# Mutating a minibinder against ribosomal protein uL22

Our target was large ribosomal subunit protein uL22.

Target sequence: METIAKHRYARTSAQKARLVADLIRGKKVAQALEILTFTNKKAAALVKKVLESAIANAEHNDGADIDDLKVAKIFVDEGPSMKRVMPRAKGRADRILKRTSHITVVVSDR

Starting binder sequence: SSEKIKRVRKIYGRILDTLFRVKEMKRRRLKKLQKKGKKYGNSEEEKEEIENLKEKIQRLRKAIKELIKEYFEEIEELEEEEENQ

The predicted pose of the binder on its target:
Amino acid sequence: METIAKHRYARTSAQKARLVADLIRGKKVAQALEILTFTNKKAAALVKKVLESAIANAEHNDGADIDDLKVAKIFVDEGPSMKRVMPRAKGRADRILKRTSHITVVVSDR
Amino acid sequence: SSEKIKRVRKIYGRILDTLFRVKEMKRRRLKKLQKKGKKYGNSEEEKEEIENLKEKIQRLRKAIKELIKEYFEEIEELEEEEENQ
């Protein structure tokens, strides 16, 4: 059994989210949640929300036992980028790029 | 992308897996003793084992937390090196 959750337009770059995703891929969900909880990064909080949604879907729809679930797949796609203007001293303004990403988590009991 | 980052991920991932495996073994033993204690009571030896297991589980949890912190510090240093080139 596989259960999917996806969060589109997460306000973190794909690169930052992938570093977190790579650490939890293949781990049991309890261990992945512990890693994400101990990781003090915005990307980890966002990945944790997606993982929690996947677990809840697995429990609700399929009656899955959390102790048997693992992170079977996790991947991050690049989302649209937004240009922001940041004021600087002496009347100059910088443009900064705000990246987004799409986070997909698949949990499985196999 | 960096071969060093992939290597660091593999090393830390392996250590994390080991720590989680040991912690889970001790958690399962602790749960078994606590379940027995609710039904039948625990011997003094079992009460001591319970306290020792709780302590070891906490030490493992702390080690896992520190290892994750070290992992991301190492990754950030490697990313800074790439940006400065």

Nothing here was measured in a laboratory: every structure and binding effect was a computational prediction.

## Trial 1: R9N+D17A

We began on the binder's first helix, where R9 lay against target D22 in a salt bridge and D17 paired with target K27. With R9N+D17A, the predicted association seemed to deteriorate sharply. N9 only grazed D22, and A17 had no lasting partner. Shorter, neutral side chains probably gave up useful contacts, though we could not divide the blame. The starting design remained the current lead.

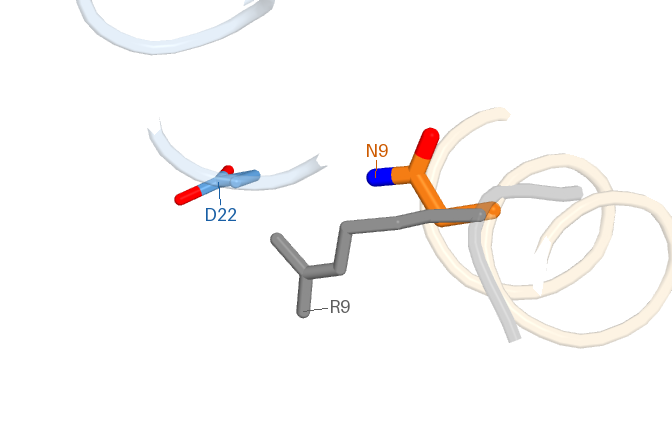
Binder mutation R9N beside target D22, with the old side chain gray, the new one orange and the target residue blue. In every panel, a dashed line is a polar contact in that particular model; the text follows the consensus of the predictions, so the two can differ.

## Trial 2: L16A+K23M

On the same helix, L16 rested on target L23, and K23 formed a salt bridge with target E34. When we introduced L16A+K23M, we saw much looser predicted binding. A16 lost touch with the target and M23 hardly reached E34. New contacts, including a bridge from binder R27 to target E34, apparently could not make up for the lost bulk and charge.

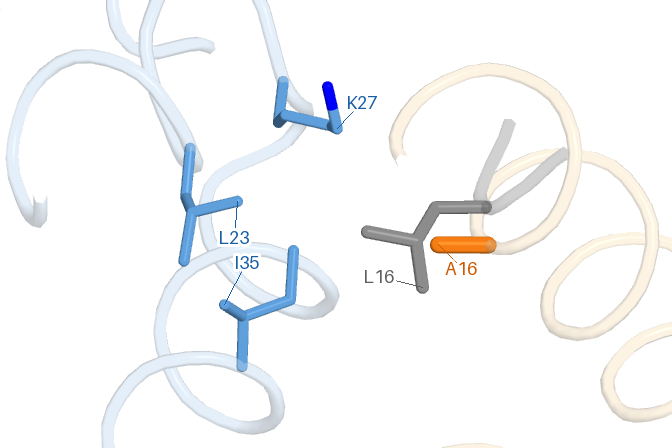
Binder mutation L16A with target L23, K27 and I35.

## Trial 3: L16V+K23R

What about L16V+K23R, at those same contacts with target L23 and E34? With these swapped in, the binder ended up weaker than the current lead in the prediction. R23 kept the salt bridge, while V16 left target L23 and merely brushed K27 and I35. That suggested valine's shorter reach was the trouble, although it was not tested alone.

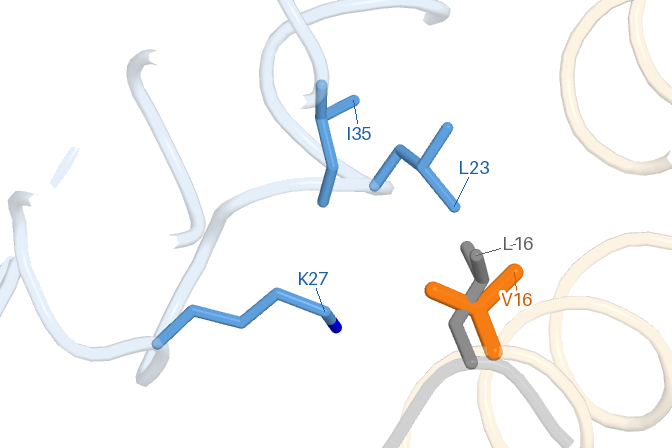
Binder mutation L16V with target L23, K27 and I35.

## Trial 4: K65R+I68Y

Over on the binder's second helix, K65 leaned on target F38, and I68 on target I35 and F38. With K65R+I68Y, the modelled association seemed to deteriorate badly. The binder could not be placed reliably, so we had no new contacts to read. Perhaps tyrosine was too large for isoleucine's space.

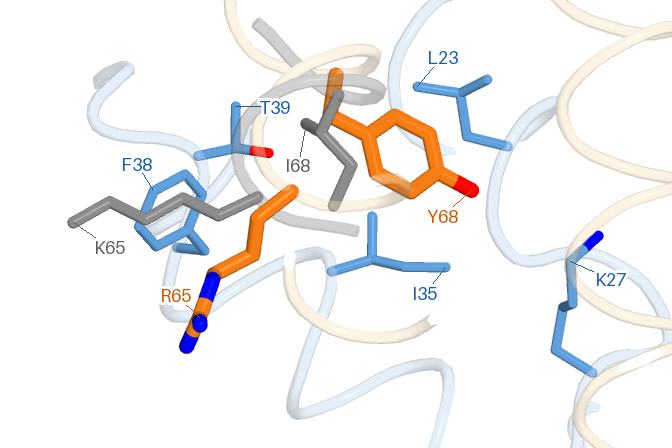
Binder mutations K65R+I68Y with target L23, K27, I35, F38 and T39.

## Trial 5: F72Y+I75V

Further along, binder F72 sat among target L19, V20, L23, T39 and K41, and binder I75 also met L19. When we introduced F72Y+I75V, predicted binding stayed about steady. Y72 kept all those partners except L19, which V75 scarcely reached. Retaining an aromatic ring probably preserved most of the fit. We kept the current lead.

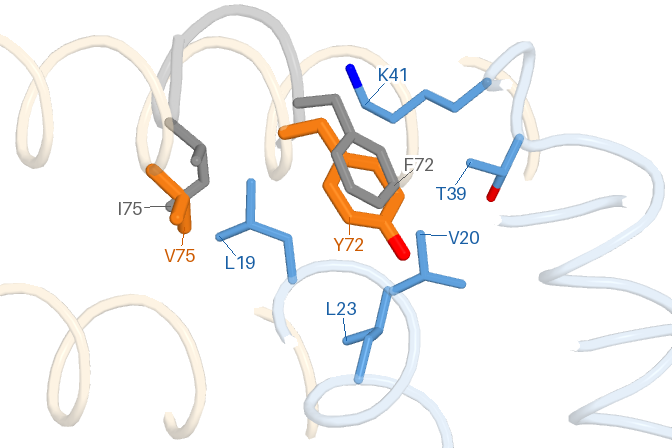
Binder mutations F72Y+I75V with target L19, V20, L23, T39 and K41.

## Trial 6: D17H+K23I

Back on the first helix, D17 and K23 bridged to target K27 and E34, respectively. Swapping in D17H+K23I left us a weaker predicted binder. Neither new residue held a contact, and binder L16 slipped off target L23. Binder R27 picked up target E34, but that seemingly did not replace the original charge pairing.

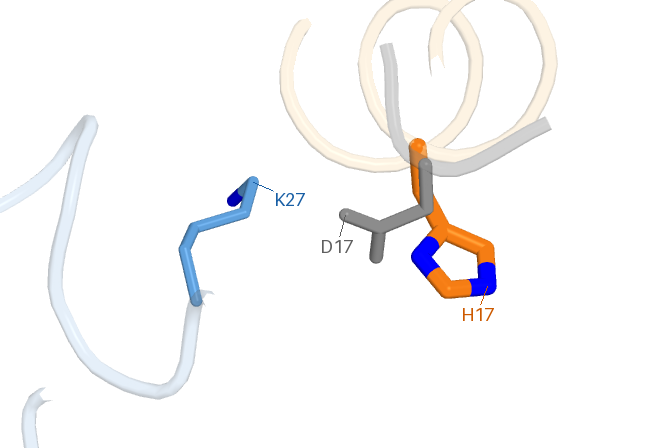
Binder mutation D17H beside target K27.

## Trial 7: F72V+E76D

On the second helix, F72 occupied the patch around target L23 and T39, while E76 paired with target K41. With F72V+E76D, the computed association seemed to deteriorate. D76 maintained the salt bridge, but V72 touched only K41, and binder L16 lost target L23. The likelier culprit was valine, too small to cover what the ring had covered.

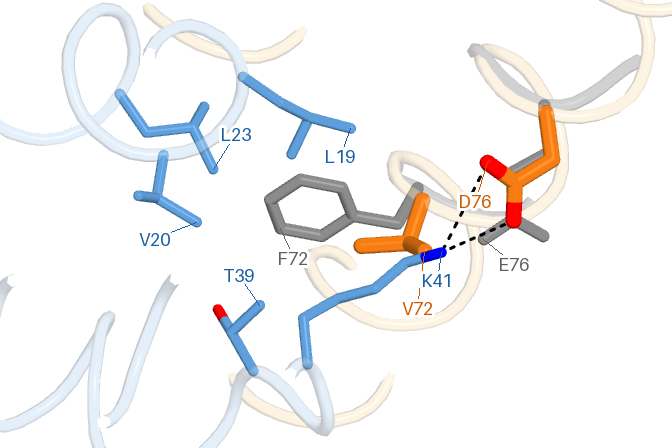
Binder mutations F72V+E76D with target L19, V20, L23, T39 and K41.

## Trial 8: D17W+R61M

This trial involved both binder helices: D17 paired with target K27, and R61 lay against target F38. When we introduced D17W+R61M, we saw far looser binding in the model. W17 found no stable partner, M61 only skimmed F38, and the binder shifted, with its L16 leaving target L23. Either mutation might have unsettled the fit.

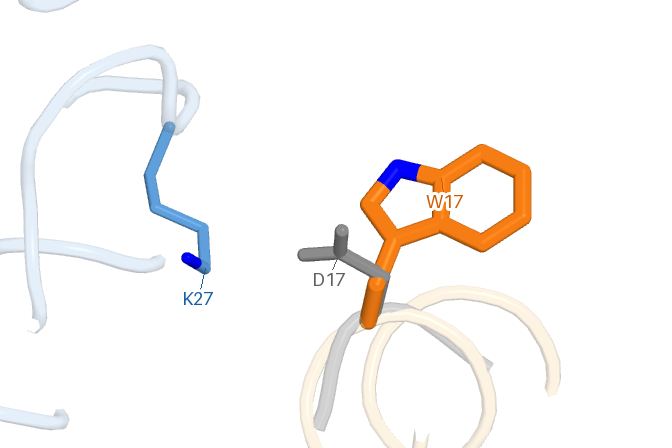
Binder mutation D17W beside target K27.

## Trial 9: F20L+I68L

F20, on the first helix, covered target Q31, E34 and I35, while binder I68 met I35 and F38. With F20L+I68L swapped in, the design was predicted to bind much like the current lead, which we retained. L20 now touched target K27 and Q31, L68 kept isoleucine's partners, and binder L16 moved from target L23 to I35. These sites appeared to tolerate some change in hydrophobic shape.

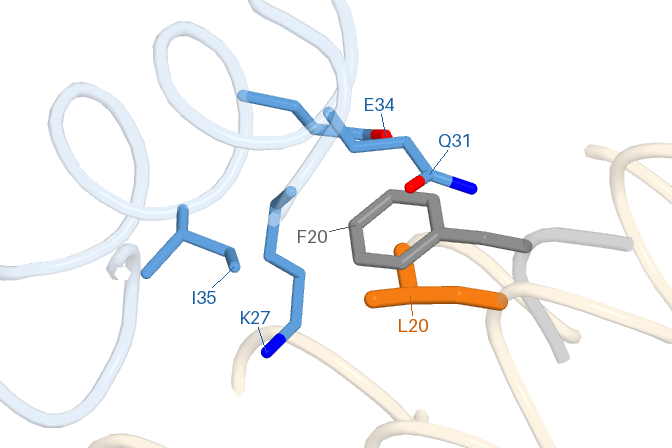
Binder mutation F20L with target K27, Q31, E34 and I35.

## Trial 10: R61F

Here we had a single mutation, where binder R61 rested on target F38. With R61F, the predicted association seemed to deteriorate greatly. Yet F61 still lay against F38, so the contacts did not explain the loss. One possibility was that arginine's positive charge mattered near target E34.

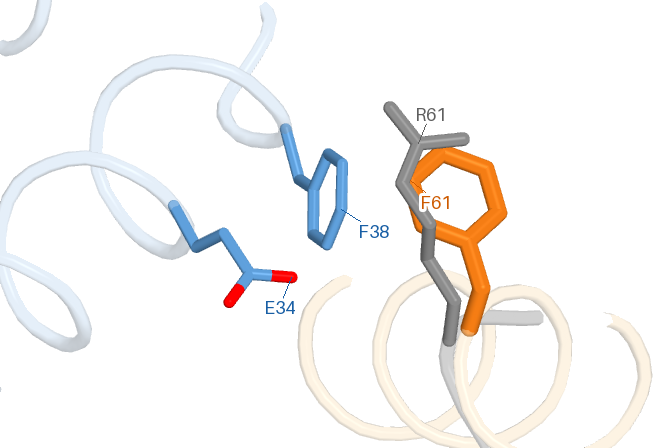
Binder mutation R61F with target E34 and F38.

## Trial 11: F72M+E76N

We returned to binder F72, in the patch around target L23, and binder E76, the partner of target K41. On introducing F72M+E76N, we saw much looser predicted binding. No trustworthy bound arrangement emerged. Losing both a rigid ring and a negative charge may have left this end of the helix poorly anchored.

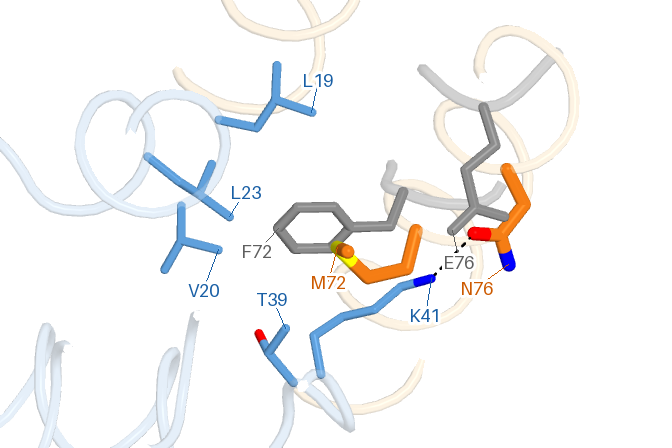
Binder mutations F72M+E76N with target L19, V20, L23, T39 and K41.

## Trial 12: F20Y+Y71D

Binder F20 touched target Q31, E34 and I35, and Y71, on the second helix, touched target L23. After swapping in F20Y+Y71D, we ended up with about the same predicted strength, and the current lead stood. Y20 kept its neighbors and added a hydrogen bond to E34, while D71 nearly lost L23. Binder R9 also moved from target D22 to L19. Gains and losses may have cancelled.

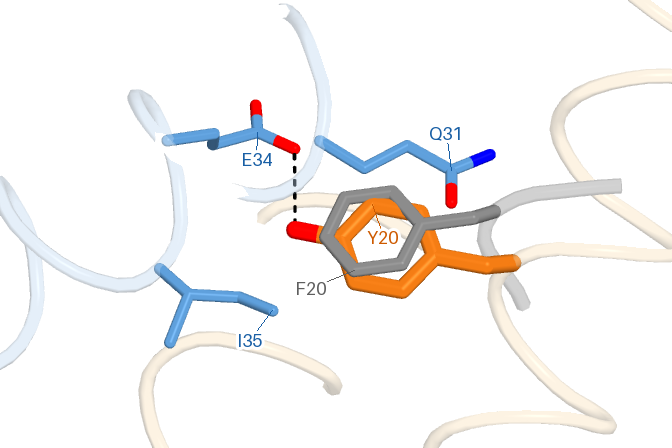
Binder mutation F20Y with target Q31, E34 and I35.

## Trial 13: R9L+L78I

Recall that binder R9 formed a salt bridge with target D22; L78, late in the second helix, had no regular target contact. With R9L+L78I, the predicted association seemed to improve, and this became the current lead. L9 gave up the bridge but nestled against both D22 and L23 of the target. I78 stayed out of the interface, so hydrophobic packing at position 9 was a plausible reason, though neither mutation was tested alone.

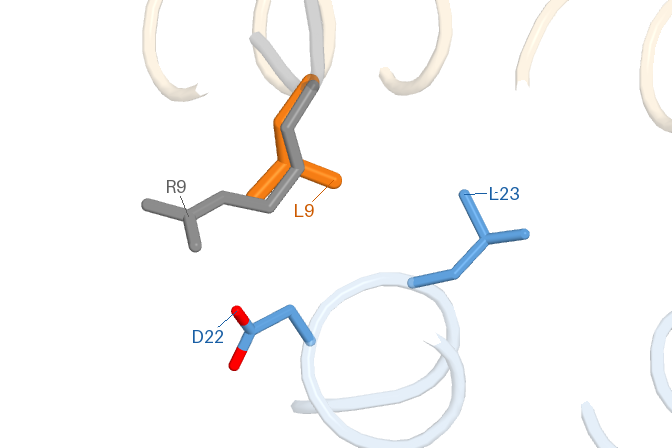
Binder mutation R9L with target D22 and L23.

## Trial 14: R61V+Y71W

In that new lead, R61 still met target F38, and Y71 met target L23. When we introduced R61V+Y71W, computed binding became far looser, so neither was kept. The binder's placement was too uncertain to interpret. Valine removed arginine's reach and charge, and tryptophan might have crowded its neighbors, but both explanations were conjecture.

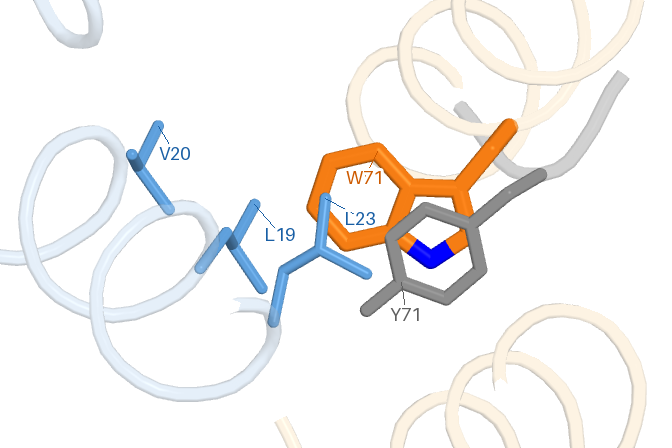
Binder mutation Y71W with target L19, V20 and L23.

## Trial 15: G13L

G13, on the binder's first helix, made only glancing contact with target K27. With G13L swapped in, we ended up with a stronger predicted binder and carried it forward. L13 settled onto target L23, while binder L9 and L16 came off that residue and binder F72 lost target V20. Leucine probably filled space that glycine had left empty, and it may also have steadied the helix.

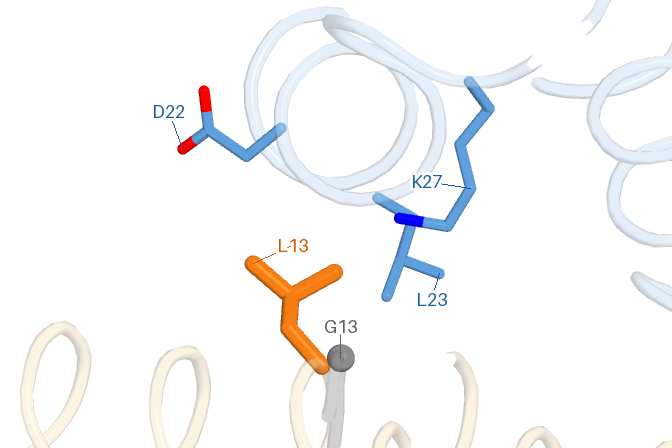
Binder mutation G13L with target D22, L23 and K27.

## Trial 16: M25K+F72W

M25, on the first helix, had no persistent target contact, and binder F72 now touched target L23, T39 and K41. With M25K+F72W, the modelled association seemed to improve, and both mutations joined the current lead. W72 kept those partners, reached target L19 and V20, and hydrogen-bonded to T39. Binder L9 regained target L23, although binder I68 and I75 lost target T39 and L19, respectively. Tryptophan's broad ring and NH donor plausibly suited this partly polar patch, but K25, still away from the interface, could have contributed indirectly.

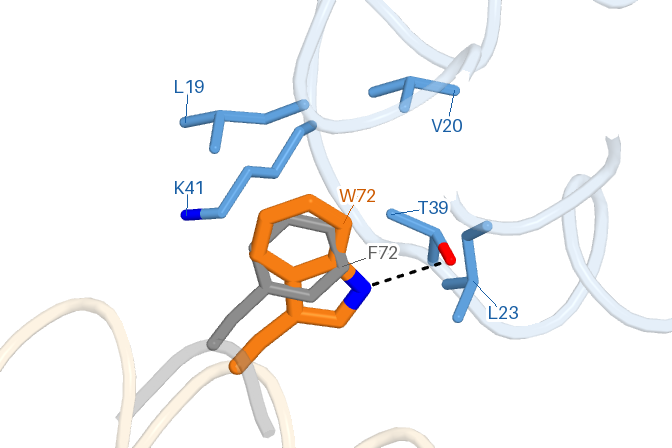
Binder mutation F72W with target L19, V20, L23, T39 and K41.

## Trial 17: L9F+E76D

Binder L9 lay against target D22 and L23, and binder E76 bridged to target K41. When we introduced L9F+E76D, we saw essentially steady predicted binding, so the current lead stayed. Both replacements kept those contacts; binder R61 gained packing against target E34, and binder L13 lost target L23. The larger ring and shorter acid apparently offered no net advantage.

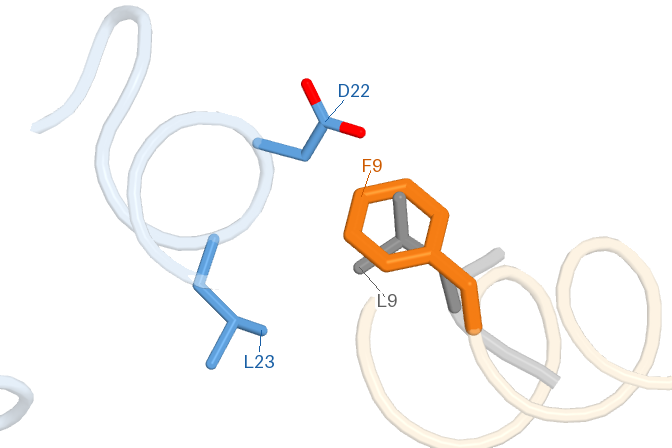
Binder mutation L9F with target D22 and L23.

## What this target wanted from a binder

The best design carried R9L+G13L+M25K+F72W+L78I. It was predicted to bind far better than the starting design, with a confidently modelled interface.

Final binder sequence: SSEKIKRVLKIYLRILDTLFRVKEKKRRRLKKLQKKGKKYGNSEEEKEEIENLKEKIQRLRKAIKELIKEYWEEIEEIEEEEENQ

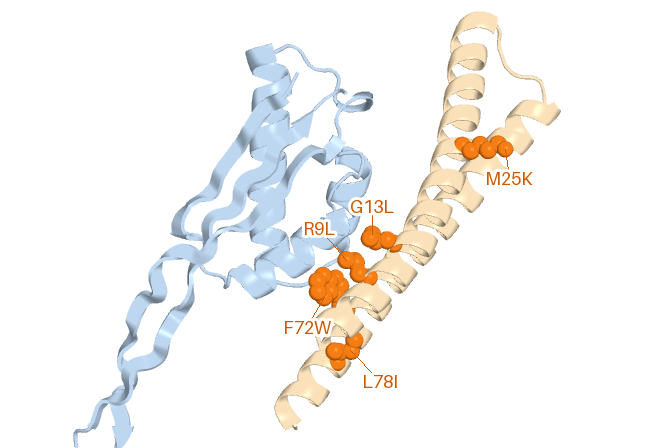
The whole final complex, with the target pale blue, the binder pale orange and side chains that differ from the start as orange spheres.

So what did the predictions favor? First, they favored hydrophobic coverage around target L19, V20 and L23, with leucines at binder positions 9 and 13 and an aromatic ring at 72. The best design used tryptophan there, which also hydrogen-bonded to target T39. Binder Y71 added to that coverage, while F20, I64, K65 and I68 extended the interface across target I35 and F38.

Second, they favored complementary charges around that surface: binder D17 with target K27, binder K23 with target E34, and an acid at binder position 76 with target K41. Binder R61 joined both themes in the final model, lying on target F38 and bridging to E34.

Finally, the predictions disfavored designs that replaced binder D17 or R61, made position 23 hydrophobic, shrank L16, removed the ring at 72 or carried K65R+I68Y. Most of those warnings came from paired mutations, and only R61F was isolated. Packing could stand in for a salt bridge at position 9, but elsewhere the predictions favored keeping the charge pairs and filling the space between them.